Client: The site I'm interested in includes the target's only tryptophan. The target is a response regulator transcription factor from Aneurinibacillus migulanus, possibly just one domain of it.

Target sequence: MSMYFNFSQYTVKYRSKILSLYPKEFILLHFLYLHQGQSFSREQLLDHVWKMESPSARTVDDYIYRLRKKFEK

Starting nanobody: QVQLQESGGGVVGPGGSLRLACAFSGRTSGIILLAWFRQTPGEERDFVAAIYEKTGSTSYGDFVEGRFTITRDNAKNTVNLQMNFLKPEDTADYYCAALLSLGPDSVRFYWGQGTQVTVSS

Predicted structure:
Amino acid sequence: MSMYFNFSQYTVKYRSKILSLYPKEFILLHFLYLHQGQSFSREQLLDHVWKMESPSARTVDDYIYRLRKKFEK
Amino acid sequence: QVQLQESGGGVVGPGGSLRLACAFSGRTSGIILLAWFRQTPGEERDFVAAIYEKTGSTSYGDFVEGRFTITRDNAKNTVNLQMNFLKPEDTADYYCAALLSLGPDSVRFYWGQGTQVTVSS
Repeated sequence: MSMYFNFSQYTVKYRSKILSLYPKEFILLHFLYLHQGQSFSREQLLDHVWKMESPSARTVDDYIYRLRKKFEK
Repeated sequence: QVQLQESGGGVVGPGGSLRLACAFSGRTSGIILLAWFRQTPGEERDFVAAIYEKTGSTSYGDFVEGRFTITRDNAKNTVNLQMNFLKPEDTADYYCAALLSLGPDSVRFYWGQGTQVTVSS
């Protein structure tokens, strides 16, 4: 169940697998992991992770999809 | 660009305490989180601690084992690292860092120049 985050390499260790993530994927995952049990709207996630340079809310959905696919492998 | 300046490093005996401070200024609107890393010669920089700008939530490297605390002082625009129960293994250059969002797919760490912490027996 635990995830171990390597900020130097943007890698996550989970259940004996080491996954390399794109930087924004890594930060989004780390943010969500740190705030387990809390609900965030797409707008809140854009504000926390993308800041003043936020793209559309669809970008959040795309990143969530990418993360889910990486962890299904 | 964001500018970062560390202070508070020094020499202390085992079991001692130090408080590091990092003043940040300049272009700060894109900061996702503030962090501390450390580095010994010939090794990669190790993650020590992070604090998220908006939520104040914190994360620590495994080796910290509850001994360090990262805090943010909004009035002074500083991020601080309280280091307790220091061990010789904690000897390193400690770097303050800010992680900024630069675009939809892009982030970048900006670094201070480092402050040396030496724990000698």

Consultant: That tryptophan is W50, and the binder's CDR3 hydrogen-bonds to its backbone. CDR1 meets target V49 and K51, CDR2 covers target H30, F31, L34 and H35, and the framework rests on target F7. Numbering is sequential along each chain, not by an antibody scheme. All structures and binding changes here are computed, not measured.

Client: How would P104->W + S106->D change the binder's engagement with the target?

Consultant: It weakens predicted engagement. Like the proline, the new tryptophan lies against target P55 and makes a backbone hydrogen bond to target W50, but the bond to target Y63 is lost. Binder position 106 only grazes target K24 either way.

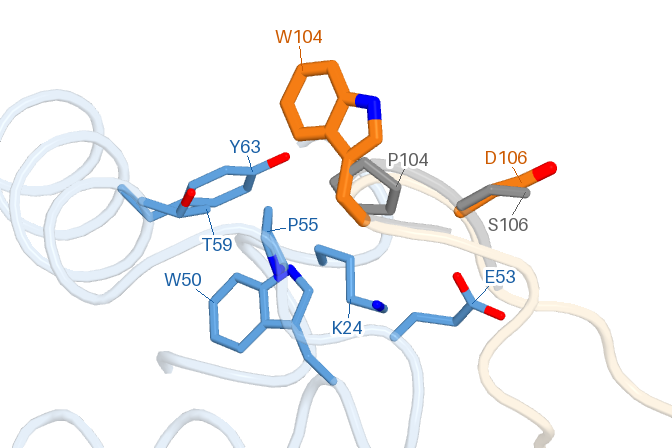
P104->W + S106->D near target K24, W50, P55 and Y63, with old side chains gray, new ones orange and target residues blue. The close-ups each come from a single predicted structure, whose polar contacts are dashed; some don't hold up in repeat predictions, and the text doesn't count them.

Client: Would I31->W + I32->R + S59->H hurt how this binder sticks?

Consultant: Yes, it's predicted to hurt badly, leaving no reliable placement. In the template, our running best, binder I31 and I32 contact target K51, I32 also meets target V49, and binder S59 hydrogen-bonds to target H30. The larger replacements may crowd these spots.

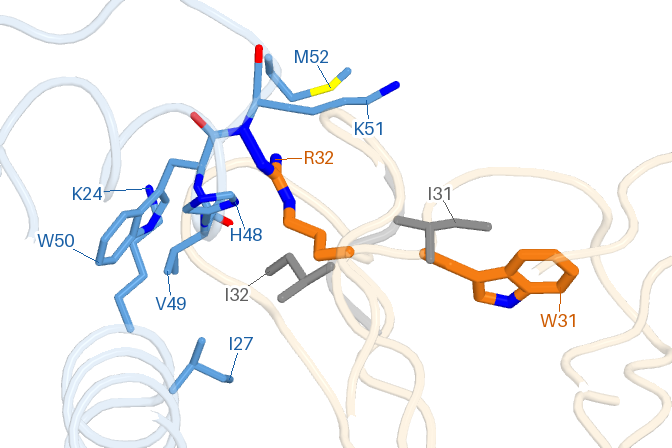
I31->W and I32->R near target V49, W50 and K51.

Client: State how I32->W + T58->I + S101->Y alters the interaction.

Consultant: The modelled interaction is greatly diminished, with no dependable pose. Binder S101 normally nestles against target W50 and K51, hydrogen-bonding to target K24 and the W50 backbone. An aromatic ring may not fit there or at binder position 32, while T58 hardly reaches the target.

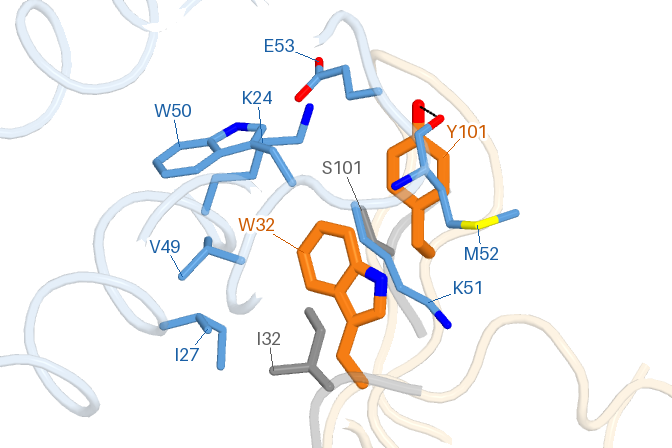
S101->Y and I32->W near target K24, V49, W50 and K51.

Client: How would S29->N + Y52->H change engagement?

Consultant: Predicted engagement is much weaker, and the pose becomes uncertain. Binder S29 is peripheral, whereas Y52 lies across target H30, F31 and L34, hydrogen-bonding to H30 and the F31 backbone. The shorter histidine probably cannot span that patch.

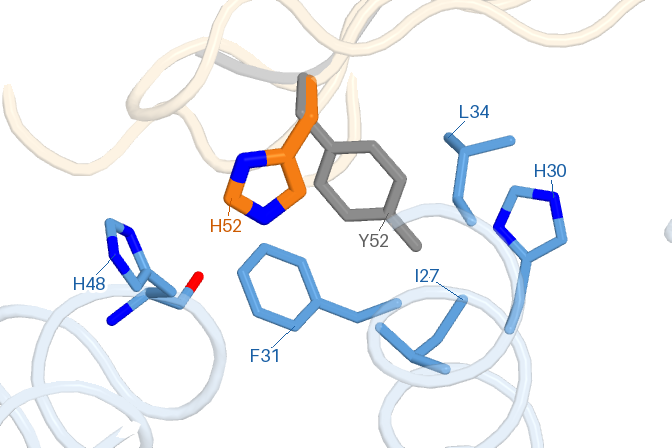
Y52->H, overlaid on the template's pose, near target H30, F31 and L34.

Client: Would S57->G + T58->A + P104->V hurt binding?

Consultant: No, it should help, actually, and this variant becomes the template. Glycine gives up the serine's packing on target L34 and H35 and its hydrogen bond to H35. Alanine stays marginal, and valine keeps the backbone bonds to target W50 and Y63. These contacts don't explain the gain.

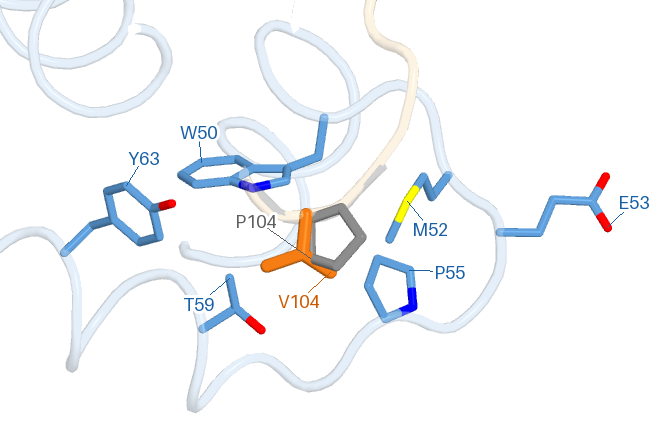
P104->V near target W50, P55 and Y63.

Client: Tell me how G30->S + E53->D + D105->E alters the interaction.

Consultant: The predicted interaction is enhanced, and all three mutations carry forward. Binder D53 forms a salt bridge with target K51, which the glutamate only brushed. The longer E105 trades a hydrogen bond with target Y63 for a salt bridge with target R66. Binder S30 stays peripheral, so charge pairing is the likely reason.

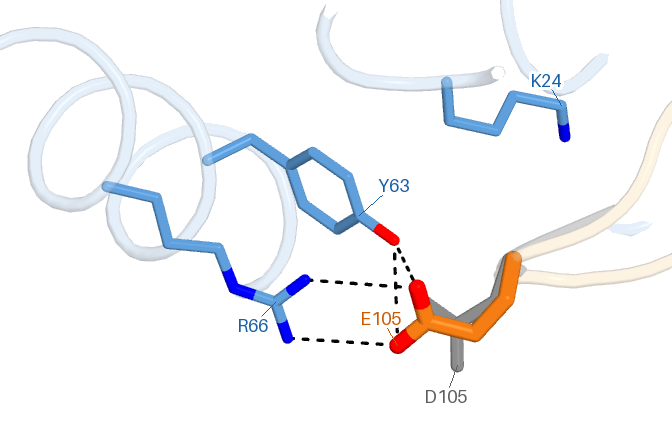
D105->E near target K24, Y63 and R66.

Client: How would S30->D + S59->H change engagement?

Consultant: It is expected to weaken engagement. The histidine leans on target H30 and L34 but lacks the serine's hydrogen bond to H30, a plausible cost. The aspartate only skims target K51 and M52.

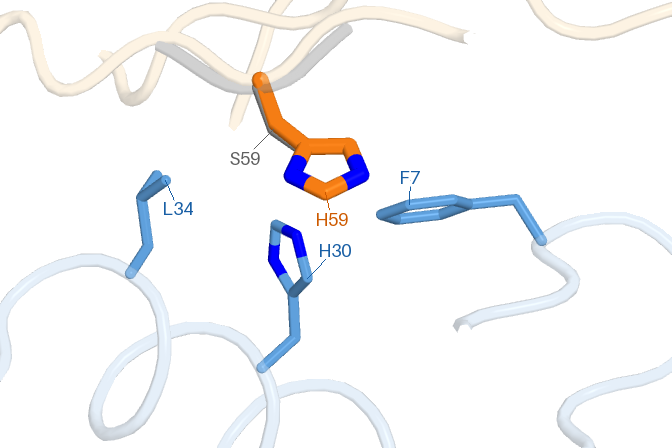
S59->H near target F7, H30 and L34.

Client: Would S29->N + Y52->D hurt how it sticks?

Consultant: Yes, it's predicted to hurt a great deal. Aspartate loses the tyrosine's packing and hydrogen bonds around target H30 and F31, and binder D53 loses its bridge to target K51. Both variants that replace Y52 also carry S29->N, but that position stays marginal here, making the missing ring the likelier cause.

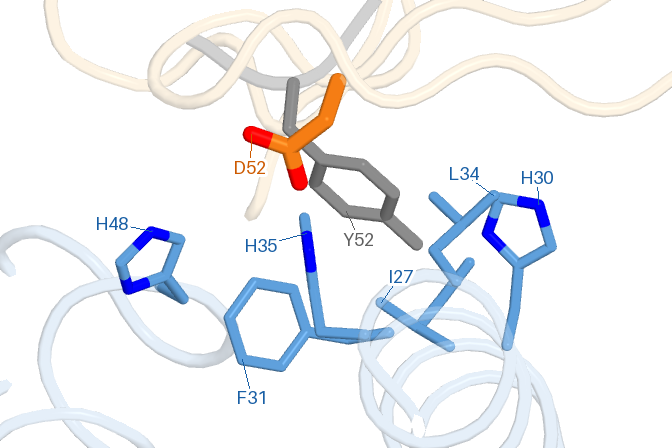
Y52->D near target H30, F31, L34 and H48.

Client: State how K54->Y + S59->D alters the interaction.

Consultant: The computed interaction is sharply diminished, though the contacts don't show why. Binder position 54 still rests on target H48, and position 59 still bonds to target H30. Removing a positive charge and adding a negative one may suit this surface, which includes target D47, poorly.

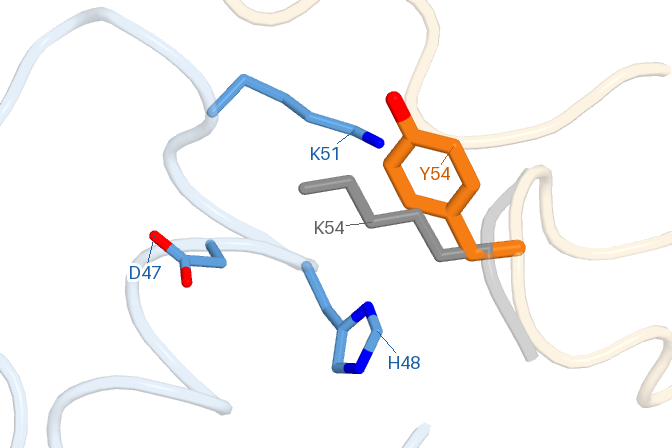
K54->Y near target D47, H48 and K51.

Client: How would S29->R + L102->I change engagement?

Consultant: It strengthens predicted engagement, giving a new template. The long arginine settles against target M52, which the serine scarcely reached, and that may account for the gain. Binder position 102 still only grazes target E53, while binder V104 loses its backbone bond to target Y63.

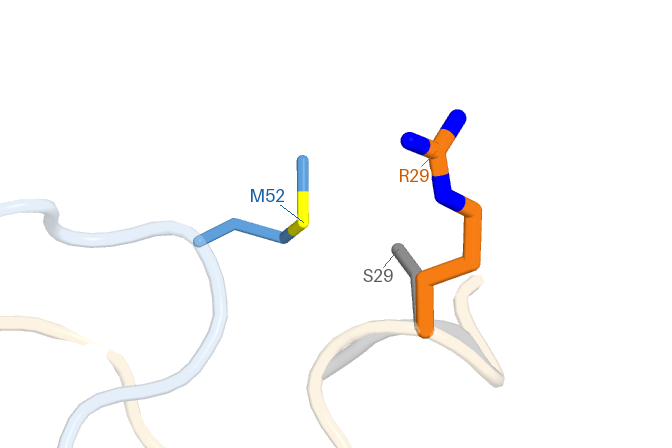
S29->R beside target M52.

Client: Would V104->N + S106->L + F109->S hurt binding?

Consultant: Yes, it's predicted to hurt severely, and no trustworthy pose emerges. In the template, binder V104 contacts target W50 and P55, while S106 and F109 are at the fringe. Losing the phenylalanine might unsettle CDR3, but no single mutation can be blamed.

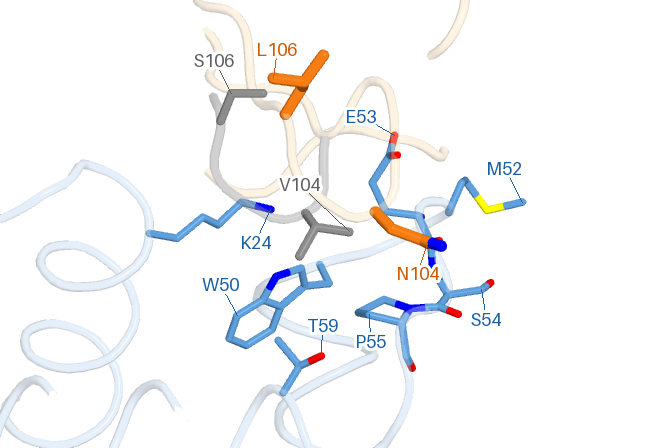
V104->N and S106->L, overlaid on the template's pose, near target K24, W50 and P55.

Client: Tell me how I102->H + V104->Q + S106->D alters the interaction.

Consultant: It leaves the predicted interaction about the same, so the template stays. Glutamine shifts packing from target P55 to T59 and regains the backbone bond to target Y63. Binder D106 adds a backbone bond to target K24, and H102 remains marginal. The cost of stripping water from polar groups may offset the new bonds.

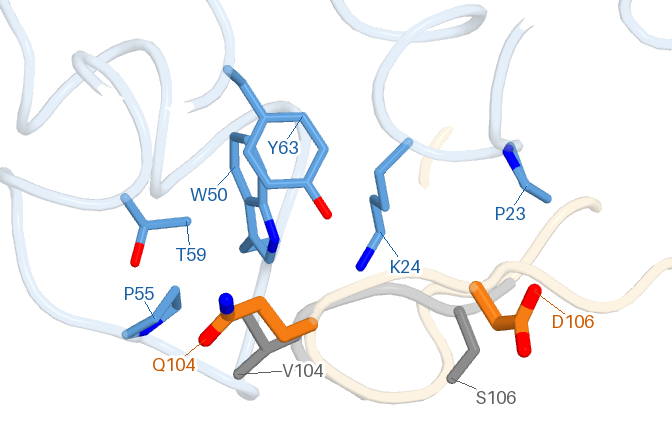
V104->Q and S106->D near target K24, W50, T59 and Y63.

Client: How would R27->I + G103->N change engagement?

Consultant: It weakens modelled engagement. Binder position 27 has no lasting contact either way, and position 103 keeps its backbone bond to target K24. Binder V107 comes off target P23, however, so the loop may depend on glycine's flexibility.

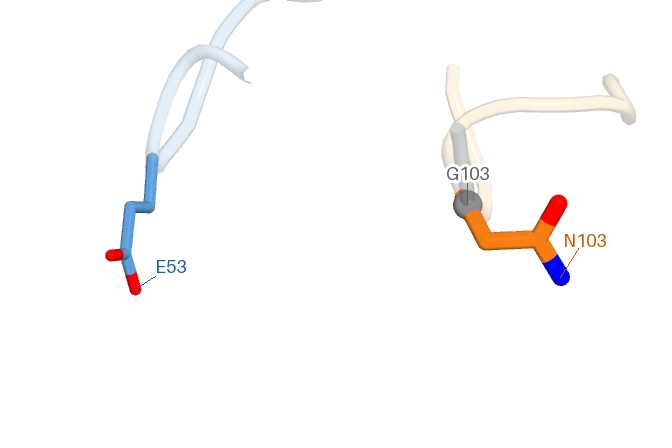
G103->N near target E53.

Client: Would S30->D + V104->Y + S106->D hurt how it sticks?

Consultant: Yes, it's predicted to hurt. The tyrosine adds packing against target T59 and Y63, binder D30 now rests on target M52, and D106 stays at the edge. The contacts don't account for the loss.

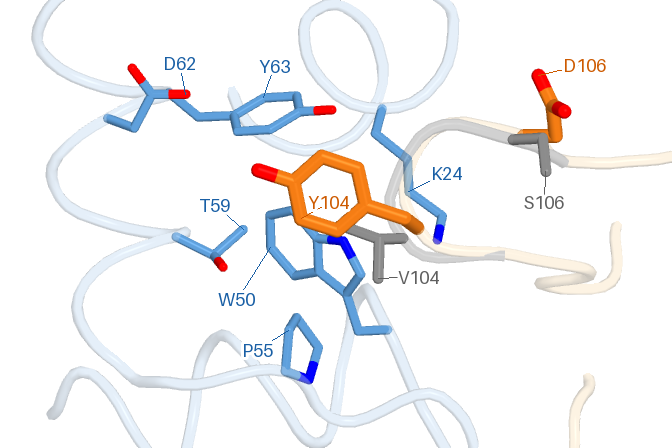
V104->Y and S106->D near target K24, P55, T59 and Y63.

Client: State how K54->H + S59->H + S101->Q alters the interaction.

Consultant: The predicted interaction is greatly diminished, with no reliable placement. In the template, binder K54 forms a salt bridge with target D47, S59 bonds to target H30, and S101 to target K24 and W50. A mostly neutral histidine is a poor stand-in for lysine, and the serines' replacements may be too large.

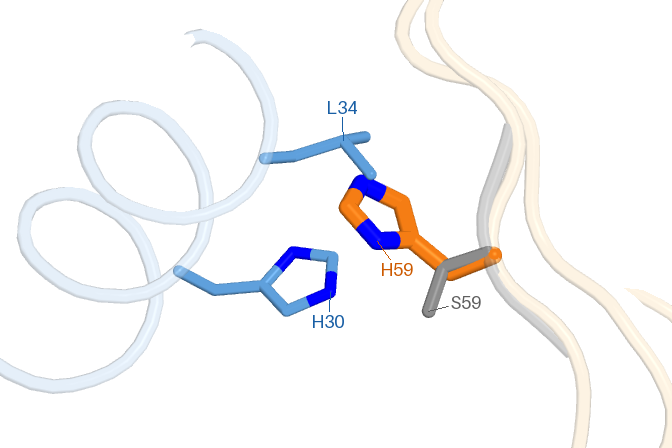
S59->H, overlaid on the template's pose, near target H30 and L34.

Client: How would G57->M + I102->L + V104->D change engagement?

Consultant: It is expected to weaken engagement. Methionine gains packing on target L34 and H35, leucine stays peripheral, and the aspartate's backbone bonds to target W50 and Y63. Placing a charge against nonpolar target P55 might outweigh the added contacts.

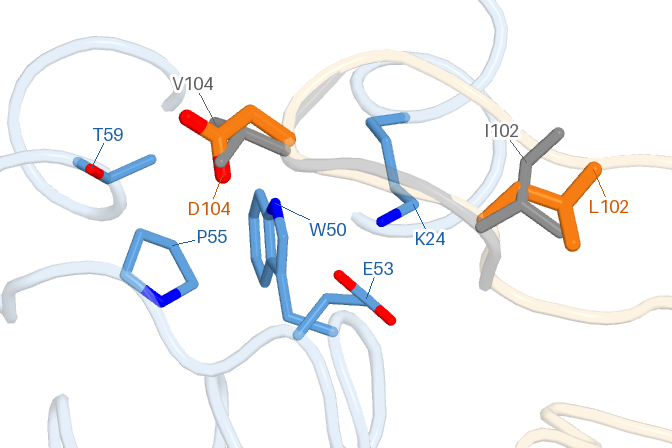
V104->D and I102->L near target W50, E53 and P55.

Client: Which design comes out best overall?

Consultant: The one carrying S29->R + G30->S + E53->D + S57->G + T58->A + L102->I + P104->V + D105->E. It is predicted to bind far better than the start, with a confidently modelled interface.

Final sequence: QVQLQESGGGVVGPGGSLRLACAFSGRTRSIILLAWFRQTPGEERDFVAAIYDKTGGASYGDFVEGRFTITRDNAKNTVNLQMNFLKPEDTADYYCAALLSIGVESVRFYWGQGTQVTVSS

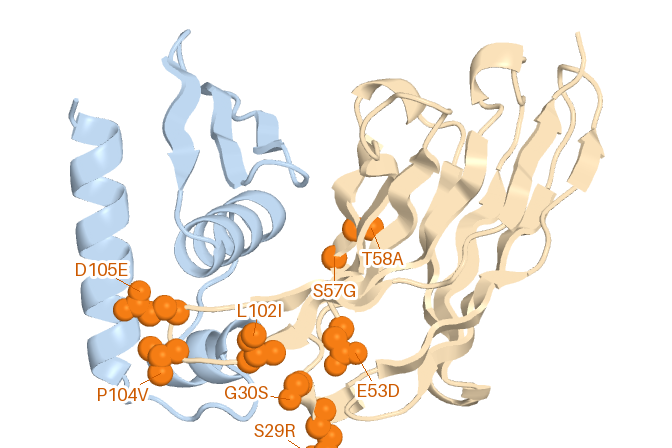
The final complex, with the target pale blue, the binder pale orange and side chains that differ from the start as orange spheres.

Client: So what does this target want from a binder?

Consultant: The predictions favor a tyrosine at binder position 52, across the target helix bearing H30, F31, L34 and H35. They favor small hydrogen-bonding serines at binder positions 59 and 101, facing target H30 and target K24 and W50 respectively. Binder I32 supplies nonpolar packing on target V49, and G103 and V104 offer their backbones to target K24 and W50.

Around that core, they favor complementary charges: binder D53 with target K51, binder K54 with target D47, and binder E105 with target R66. A long side chain at binder position 29 reaches target M52.

They disfavor variants that replace binder Y52, enlarge positions 32, 59, 101 or 103, or put a large aromatic or an aspartate at 104. Because the mutations come in groups, each preference is an inference, and added contacts alone don't guarantee better predicted binding.